# Minibinder mutants against a thioredoxin domain-containing protein

The target was a thioredoxin domain-containing protein from Alphaproteobacteria.

Target sequence: MPVAAHATSDVELLPEPQLGDDGLHVQDWFLQSFLDIGEDLAEAQANGKGLVVVFEQSGCPYCREMHRVNLRDAAIVEQIRATFDVLQLDLRGSRAVTDTDGEELPERELARKWGVVFTPTLIFIPRDADPAGEPANTTAAAVMPGYFKPFHFASMFDYVATGAWRDRHFQDFITARAEKLREEGAEVEIWD

Starting binder: MSEEKKLMLEWLDFLEKNPKPYRVVVLDLSMFSDGSGKIPFVFAGKDAEKMREFVKKVREELKK

Here is the predicted structure of the unmutated complex.
Amino acid sequence: MPVAAHATSDVELLPEPQLGDDGLHVQDWFLQSFLDIGEDLAEAQANGKGLVVVFEQSGCPYCREMHRVNLRDAAIVEQIRATFDVLQLDLRGSRAVTDTDGEELPERELARKWGVVFTPTLIFIPRDADPAGEPANTTAAAVMPGYFKPFHFASMFDYVATGAWRDRHFQDFITARAEKLREEGAEVEIWD
Amino acid sequence: MSEEKKLMLEWLDFLEKNPKPYRVVVLDLSMFSDGSGKIPFVFAGKDAEKMREFVKKVREELKK
Repeated sequence: MPVAAHATSDVELLPEPQLGDDGLHVQDWFLQSFLDIGEDLAEAQANGKGLVVVFEQSGCPYCREMHRVNLRDAAIVEQIRATFDVLQLDLRGSRAVTDTDGEELPERELARKWGVVFTPTLIFIPRDADPAGEPANTTAAAVMPGYFKPFHFASMFDYVATGAWRDRHFQDFITARAEKLREEGAEVEIWD
Repeated sequence: MSEEKKLMLEWLDFLEKNPKPYRVVVLDLSMFSDGSGKIPFVFAGKDAEKMREFVKKVREELKK
């Protein structure tokens, strides 16, 4: 694979995403879960990964954009898969999900409990999180409500995975990241 | 008022009432404009008062 395929200037595109029966876009590499977030987090951590919980909904144009643009970028997907499991939940869904405080709720009520109102919303739980009997969102390193274009989207995954979120402001992190990518020959668009 | 702005205001209401659920919040308010680039609003911390200050700043920005 060409070196440029790992940078924003030469994007290798993955196949067009398909819609599942629930009206959500399908990604084969998203976590297949029994919907116990504590178990999902423990499994991710056993593999040295964090857990991203993404809330989506049917008919969501920003969710479609995330899947058709961001998650068609092979370099972004490779980066995500190396550092996180991704759990997709339905903002309006009815499946029972067990939170890390032991509470079992349908997806829509878990969204309400965590204050999720936008789709997509990504909640980044770092690989060293310990909920300690509290709701999982309280251990999140970061939340990204709404759609972010590829550079900021990918940058947030790096920000959490590297641990930079503990001691650096996101703006400083993305400025440094953009400079590094440009030095490596990537064309970087911070606000495209 | 746009649907996205209404949802952002609802989310800000949630944060004001529940100021400790997240350590870092990143917002891109450019979606409420004609697409001009803006630096994301970033909160970092665990302090309820700092979260409420952040919410106040975002509300002020949304009024512009």

All structures and effects on binding were computed predictions rather than measurements.

## The central loop and second strand

Per the model, mutating binder leucine 27 to isoleucine and phenylalanine 43 to asparagine probably enhanced recognition of the target greatly. Leu27 had rested on target Pro145, whereas Ile27 only grazed Pro145 and Phe148. On the second strand, Phe43 had lacked a steady partner, but Asn43 hydrogen-bonded to the backbone of target Trp165. A small polar group may have suited that backbone better, though neither mutation was tested alone. Both were carried forward.

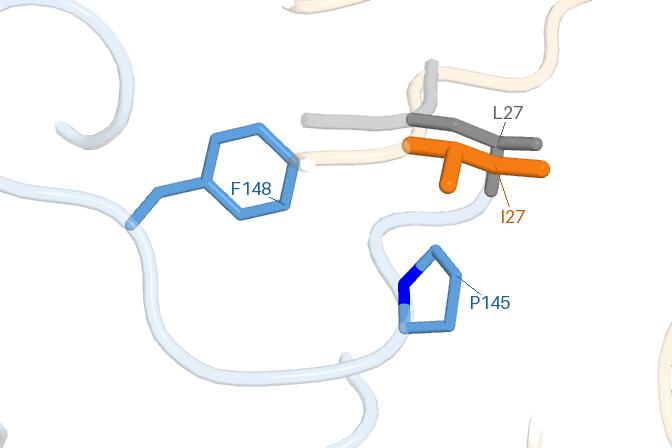
Leucine 27 to isoleucine, with the old side chain gray, the new one orange, and target Pro145 and Phe148 blue. Here and below, any dashes link polar atoms that lie close in one sampled model; a bond that most other predictions lack is treated as absent in the text.

## The first helix and the loop after it

The binder carrying tryptophan 11 to phenylalanine outperformed the best design so far in predicted binding. From the first helix, Trp11 had touched target Gly115, Phe118, Val143 and Pro145, while Phe11 kept only Pro145. The smaller ring may have fitted more easily, but the contacts did not explain the gain. The mutation was kept.

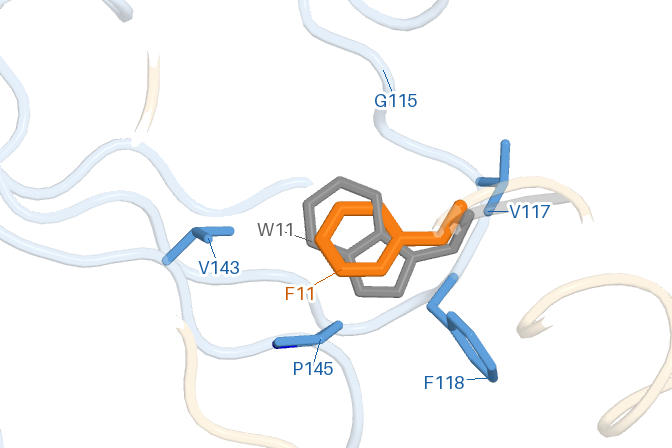
Tryptophan 11 to phenylalanine, with target Gly115, Val117, Phe118, Val143 and Pro145.

With proline 21 to isoleucine in place, the binder's modelled hold tightened. Pro21 had only brushed target Asn137, Thr138 and Ala140; Ile21 settled against Asn137. Binder Arg23 gained hydrogen bonds to the backbone of target Thr138 and Ala140, and binder Phe11 reached target Val143. Removing proline's constraint perhaps let the loop lie closer. This mutation was also retained.

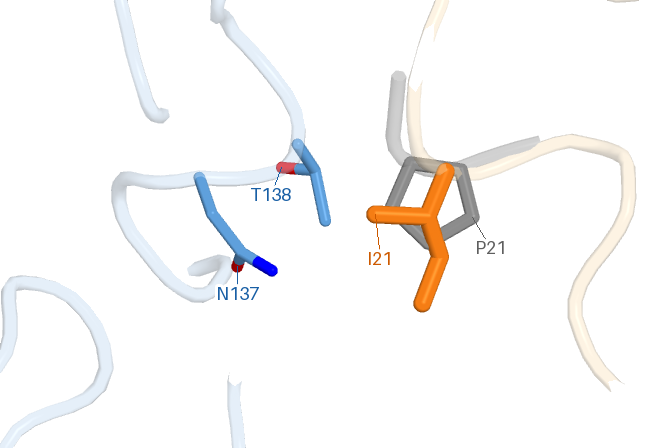
Proline 21 to isoleucine, beside target Asn137 and Thr138.

According to the model, methionine 8 to leucine probably left recognition intact. Met8, in the helix, had lain against target Phe118, which the shorter leucine scarcely reached, and binder Phe11 lost target Val143. These losses apparently cost little, and Met8 stayed.

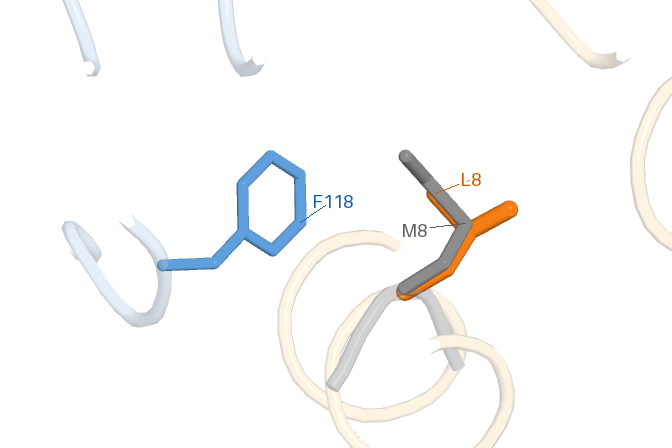
Methionine 8 to leucine, beside target Phe118.

## The loop facing target Phe148

The mutant with aspartate 28 to phenylalanine fell far below the best design so far in predicted binding. Asp28 had leaned on target Phe148, but the mutant could not be placed reliably on the target. A bulky ring may have been hard to accommodate in this loop, and it was dropped.

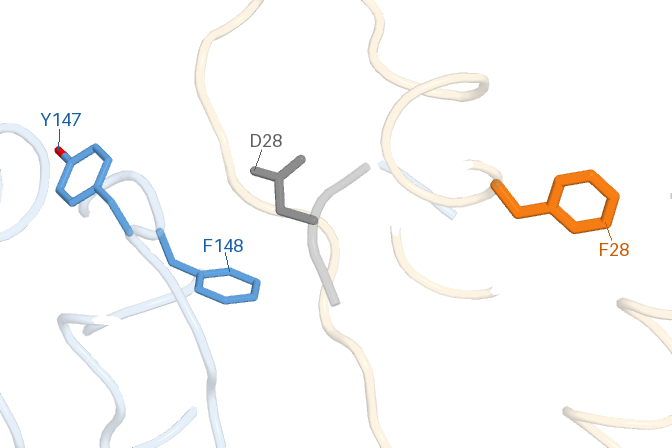
Aspartate 28 to phenylalanine, laid onto the earlier design's pose, with target Tyr147 and Phe148.

With aspartate 28 to proline, the binder's computed hold was about the same. Pro28 preserved the contact with target Phe148 and added Pro145, so a negative charge seemed unnecessary. Aspartate and proline both suit turns, suggesting that loop shape mattered more. Asp28 remained.

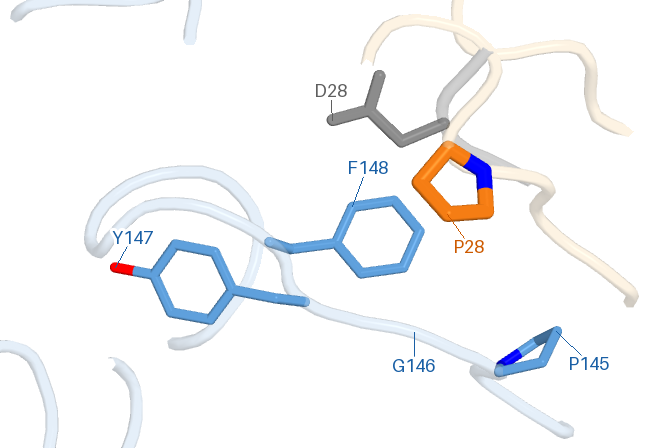
Aspartate 28 to proline, with target Pro145, Gly146, Tyr147 and Phe148.

## The second strand and target Trp165

Per the model, glutamate 10 to lysine with asparagine 43 to tyrosine probably impaired recognition. Lys10 touched target Val117 from the helix, as Glu10 had. Asn43 had by then been hydrogen-bonding to target Tyr159, whereas Tyr43 found no lasting contact, and binder Arg23 lost its bonds to the target backbone. Tyrosine thus resembled the original phenylalanine in lacking a partner, although the charge reversal at position 10 could also have contributed. Neither mutation was kept.

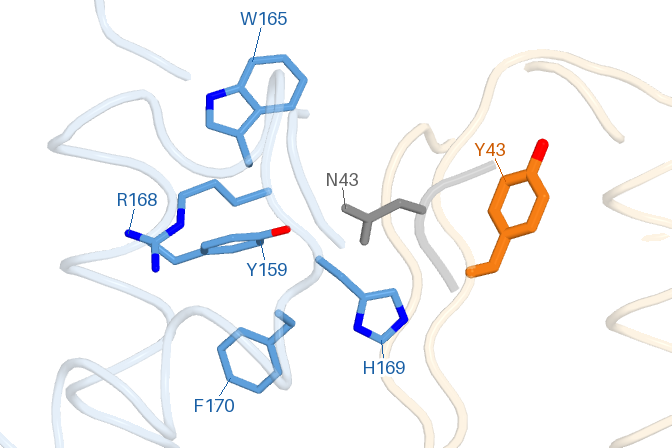
Asparagine 43 to tyrosine, with target Tyr159, Trp165, Arg168, His169 and Phe170.

The binder carrying arginine 23 to proline and phenylalanine 41 to glutamate surpassed the best design so far in predicted binding. Pro23 gave up arginine's hydrogen bonds to target Thr138 and Ala140, stayed against Trp165 and added Ala141. Phe41 had rested on target Phe170 and Gln171; Glu41 instead hydrogen-bonded to the Phe170 backbone. Binder Tyr22 also reached target Ile123. Proline may have steadied the entry to the first strand while glutamate anchored the second, but their effects were not separated. Both were carried forward.

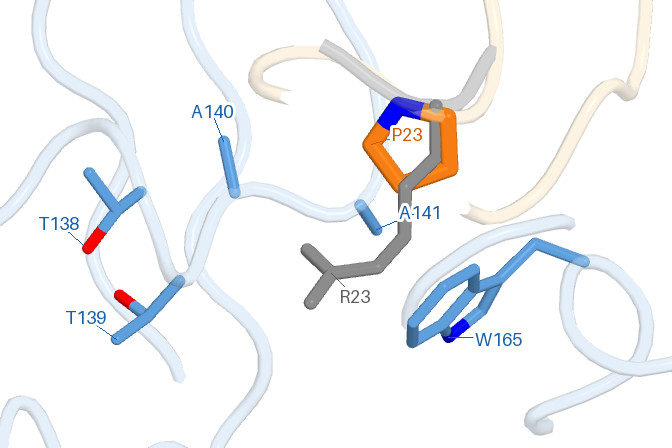
Arginine 23 to proline, with target Thr138, Thr139, Ala140, Ala141 and Trp165.

## The helix and loop around target Phe118 and Phe148

With glutamate 4 to isoleucine and aspartate 28 to arginine, the binder's modelled hold loosened sharply. Glu4 had only skimmed target Phe118, while Asp28 had lain against target Phe148 and Trp191. The mutant had no dependable placement and was set aside. Arginine may have crowded the loop, as suspected for phenylalanine, though the helix mutation could not be excluded as a cause.

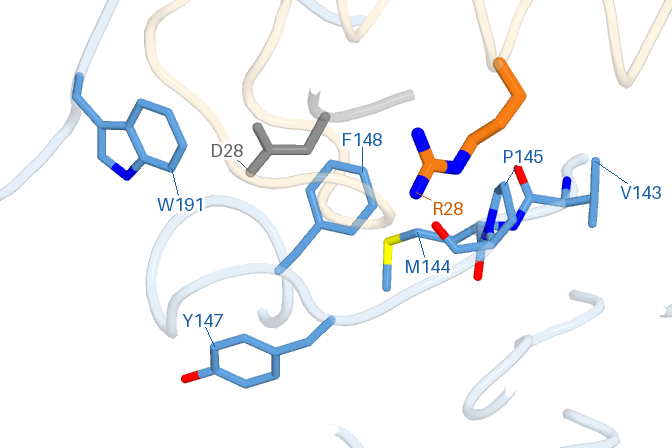
Aspartate 28 to arginine, laid onto the earlier design's pose, near target Pro145, Tyr147, Phe148 and Trp191.

In the model, aspartate 28 to glycine with methionine 31 to glutamine probably impaired recognition severely. Met31 had contacted target Phe118 and Gly146, and Asp28 target Phe148 and Trp191; the mutant's contacts were too uncertain to read. Glycine could have made the loop too flexible, and polar glutamine could have been a poorer partner for the aromatic Phe118. Both were discarded.

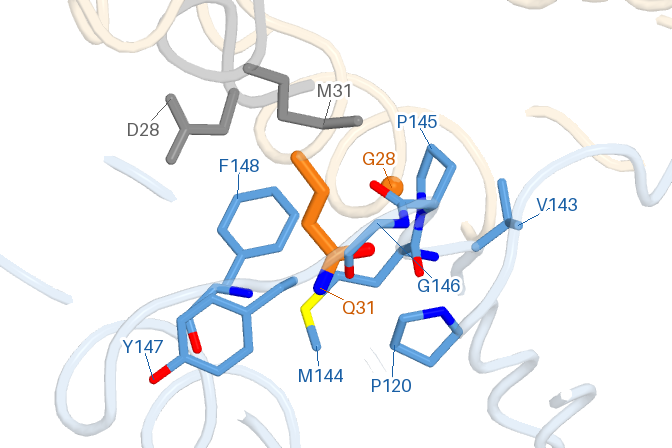
Methionine 31 to glutamine and aspartate 28 to glycine, laid onto the earlier design's pose, near target Pro145, Gly146, Tyr147 and Phe148.

The mutant combining glutamate 10 to arginine and aspartate 28 to alanine trailed the best design so far by a wide margin in predicted binding. No trustworthy complex showed what became of the old contacts, Glu10 with target Val117 and Asp28 with target Phe148 and Trp191. Alanine may have failed to support the loop's shape, or a positive charge may have been unfavorable at position 10. Neither was adopted.

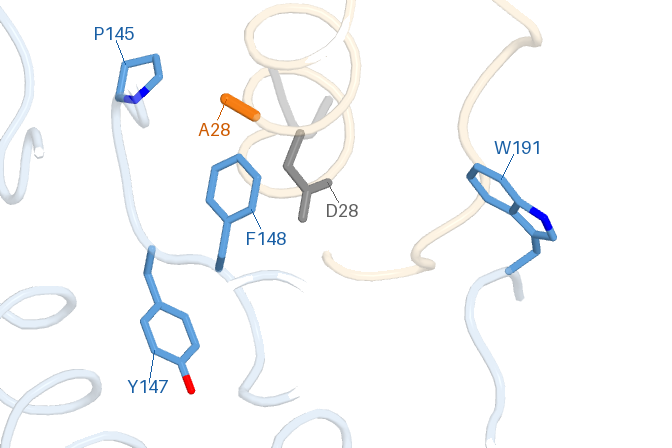
Aspartate 28 to alanine, with target Pro145, Tyr147, Phe148 and Trp191.

## The strands and the helix beside them

With glutamate 4 to tyrosine and valine 25 to isoleucine, the binder's predicted hold became much weaker. Glu4 had made only glancing contact with target Phe118, but Val25 had sat in the first strand against target Val143. The model found no convincing arrangement for the mutant, and it was dropped. Even an extra methyl group may have crowded the strand, although the tyrosine could equally have been responsible.

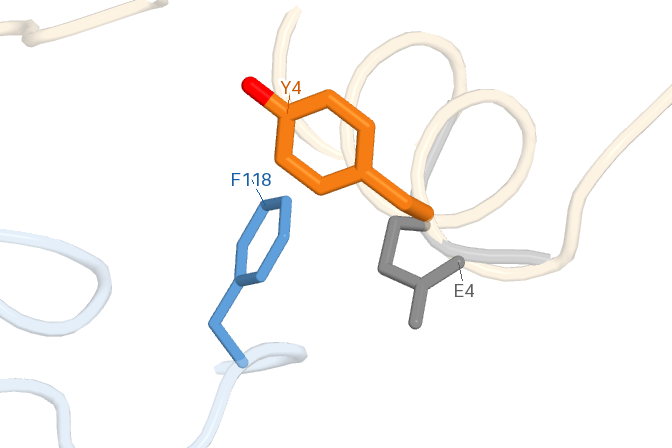
Glutamate 4 to tyrosine, laid onto the earlier design's pose, beside target Phe118.

Per the model, phenylalanine 14 to lysine with glutamate 41 to tyrosine probably impaired recognition. In the helix, Phe14 had covered target Trp114 and Gly115; Lys14 kept Gly115 but exchanged Trp114 for Val117. Tyr41 lay against target His169, Phe170 and Gln171 without glutamate's hydrogen bond to the backbone. Losing that bond, the Trp114 contact or both may have outweighed the new packing. Phe14 and Glu41 stayed.

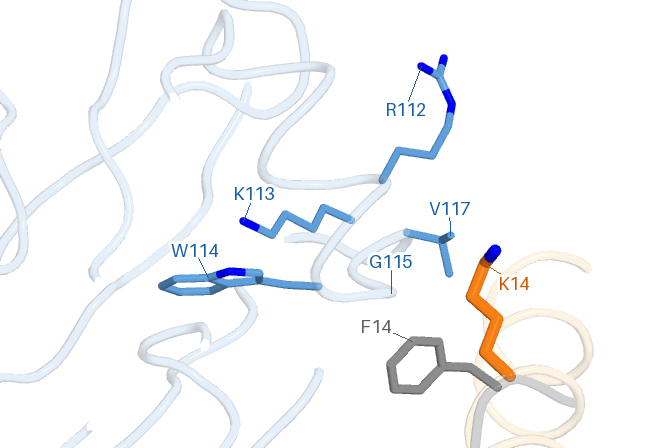
Phenylalanine 14 to lysine, with target Arg112, Lys113, Trp114, Gly115 and Val117.

The binder carrying proline 23 to isoleucine and valine 24 to alanine greatly underperformed the best design so far in computed binding. Pro23 had touched target Ala141 and Trp165. Val24 had paired its backbone with target Ala141 and Val143 and packed against Ala142 and Tyr159. The mutant's position on the target was unresolved. Alanine's smaller size and weaker preference for strands may have undermined the pairing, as may the loss of proline's rigidity. Neither mutation was retained.

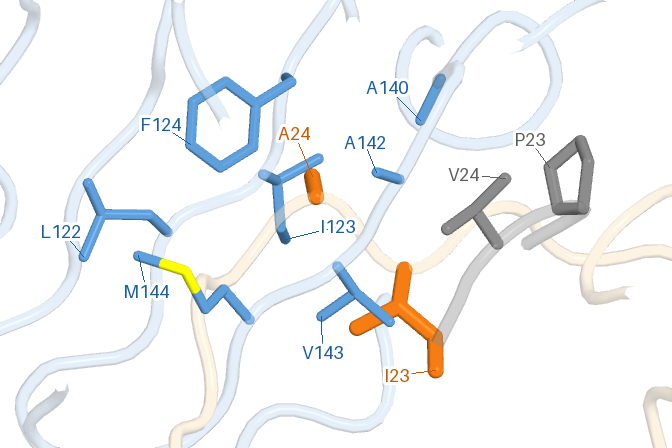
Valine 24 to alanine and proline 23 to isoleucine, laid onto the earlier design's pose, near target Ile123, Ala140, Ala142 and Val143.

With valine 25 to arginine alone, the binder's expected hold loosened drastically. Val25 had formed a nonpolar contact with target Val143, and no credible complex emerged with arginine. A long, charged side chain was probably ill suited to this hydrophobic spot, and Val25 stayed.

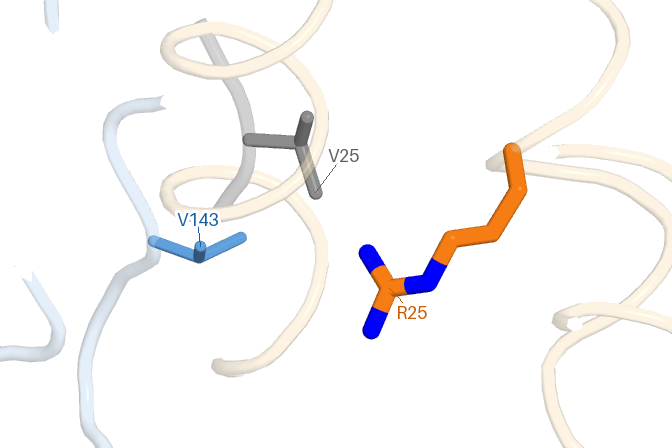
Valine 25 to arginine, laid onto the earlier design's pose, beside target Val143.

## The whole interface

The best design overall combined tryptophan 11 to phenylalanine, proline 21 to isoleucine, arginine 23 to proline, leucine 27 to isoleucine, phenylalanine 41 to glutamate and phenylalanine 43 to asparagine. Its predicted binding was far better than that of the starting binder, and its interface was modelled with confidence.

Final binder: MSEEKKLMLEFLDFLEKNPKIYPVVVIDLSMFSDGSGKIPEVNAGKDAEKMREFVKKVREELKK

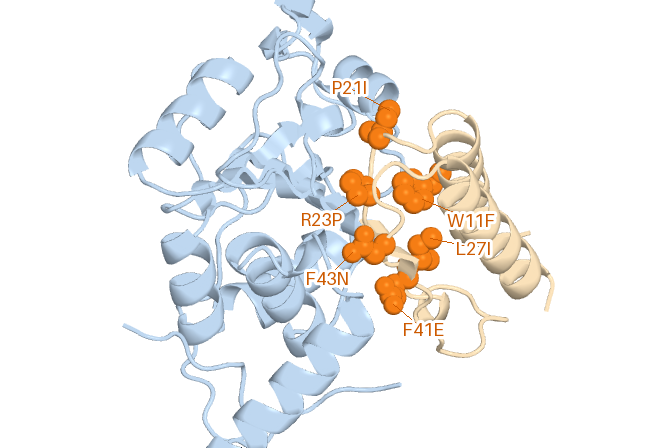
The final complex, with the target pale blue, the binder pale orange and side chains that differ from the start as orange spheres.

The predictions favored a compact, nonpolar binder strand, Val24 to Val26, running along target Ala141 to Met144. Beside it, they preferred phenylalanine to tryptophan at binder position 11 and isoleucine to proline at 21, each tested alone. The binder's aromatic Phe14 and Tyr22 both engaged target Trp114, and its nonpolar Leu7, Met8 and Met31 met target Phe118. On the second strand, the favored designs had polar Glu41 and Asn43 hydrogen-bonding to the target backbone, although these, like Pro23 and Ile27, arrived in paired mutations. Binder position 28 accepted aspartate or proline.

The predictions argued most clearly against phenylalanine at binder position 28 and arginine at 25. Paired mutants gave less certain warnings against arginine, glycine or alanine at 28, a positive charge at 10 or 14, aromatic rings at 41 or 43, and shrinking Val24 or enlarging Val25.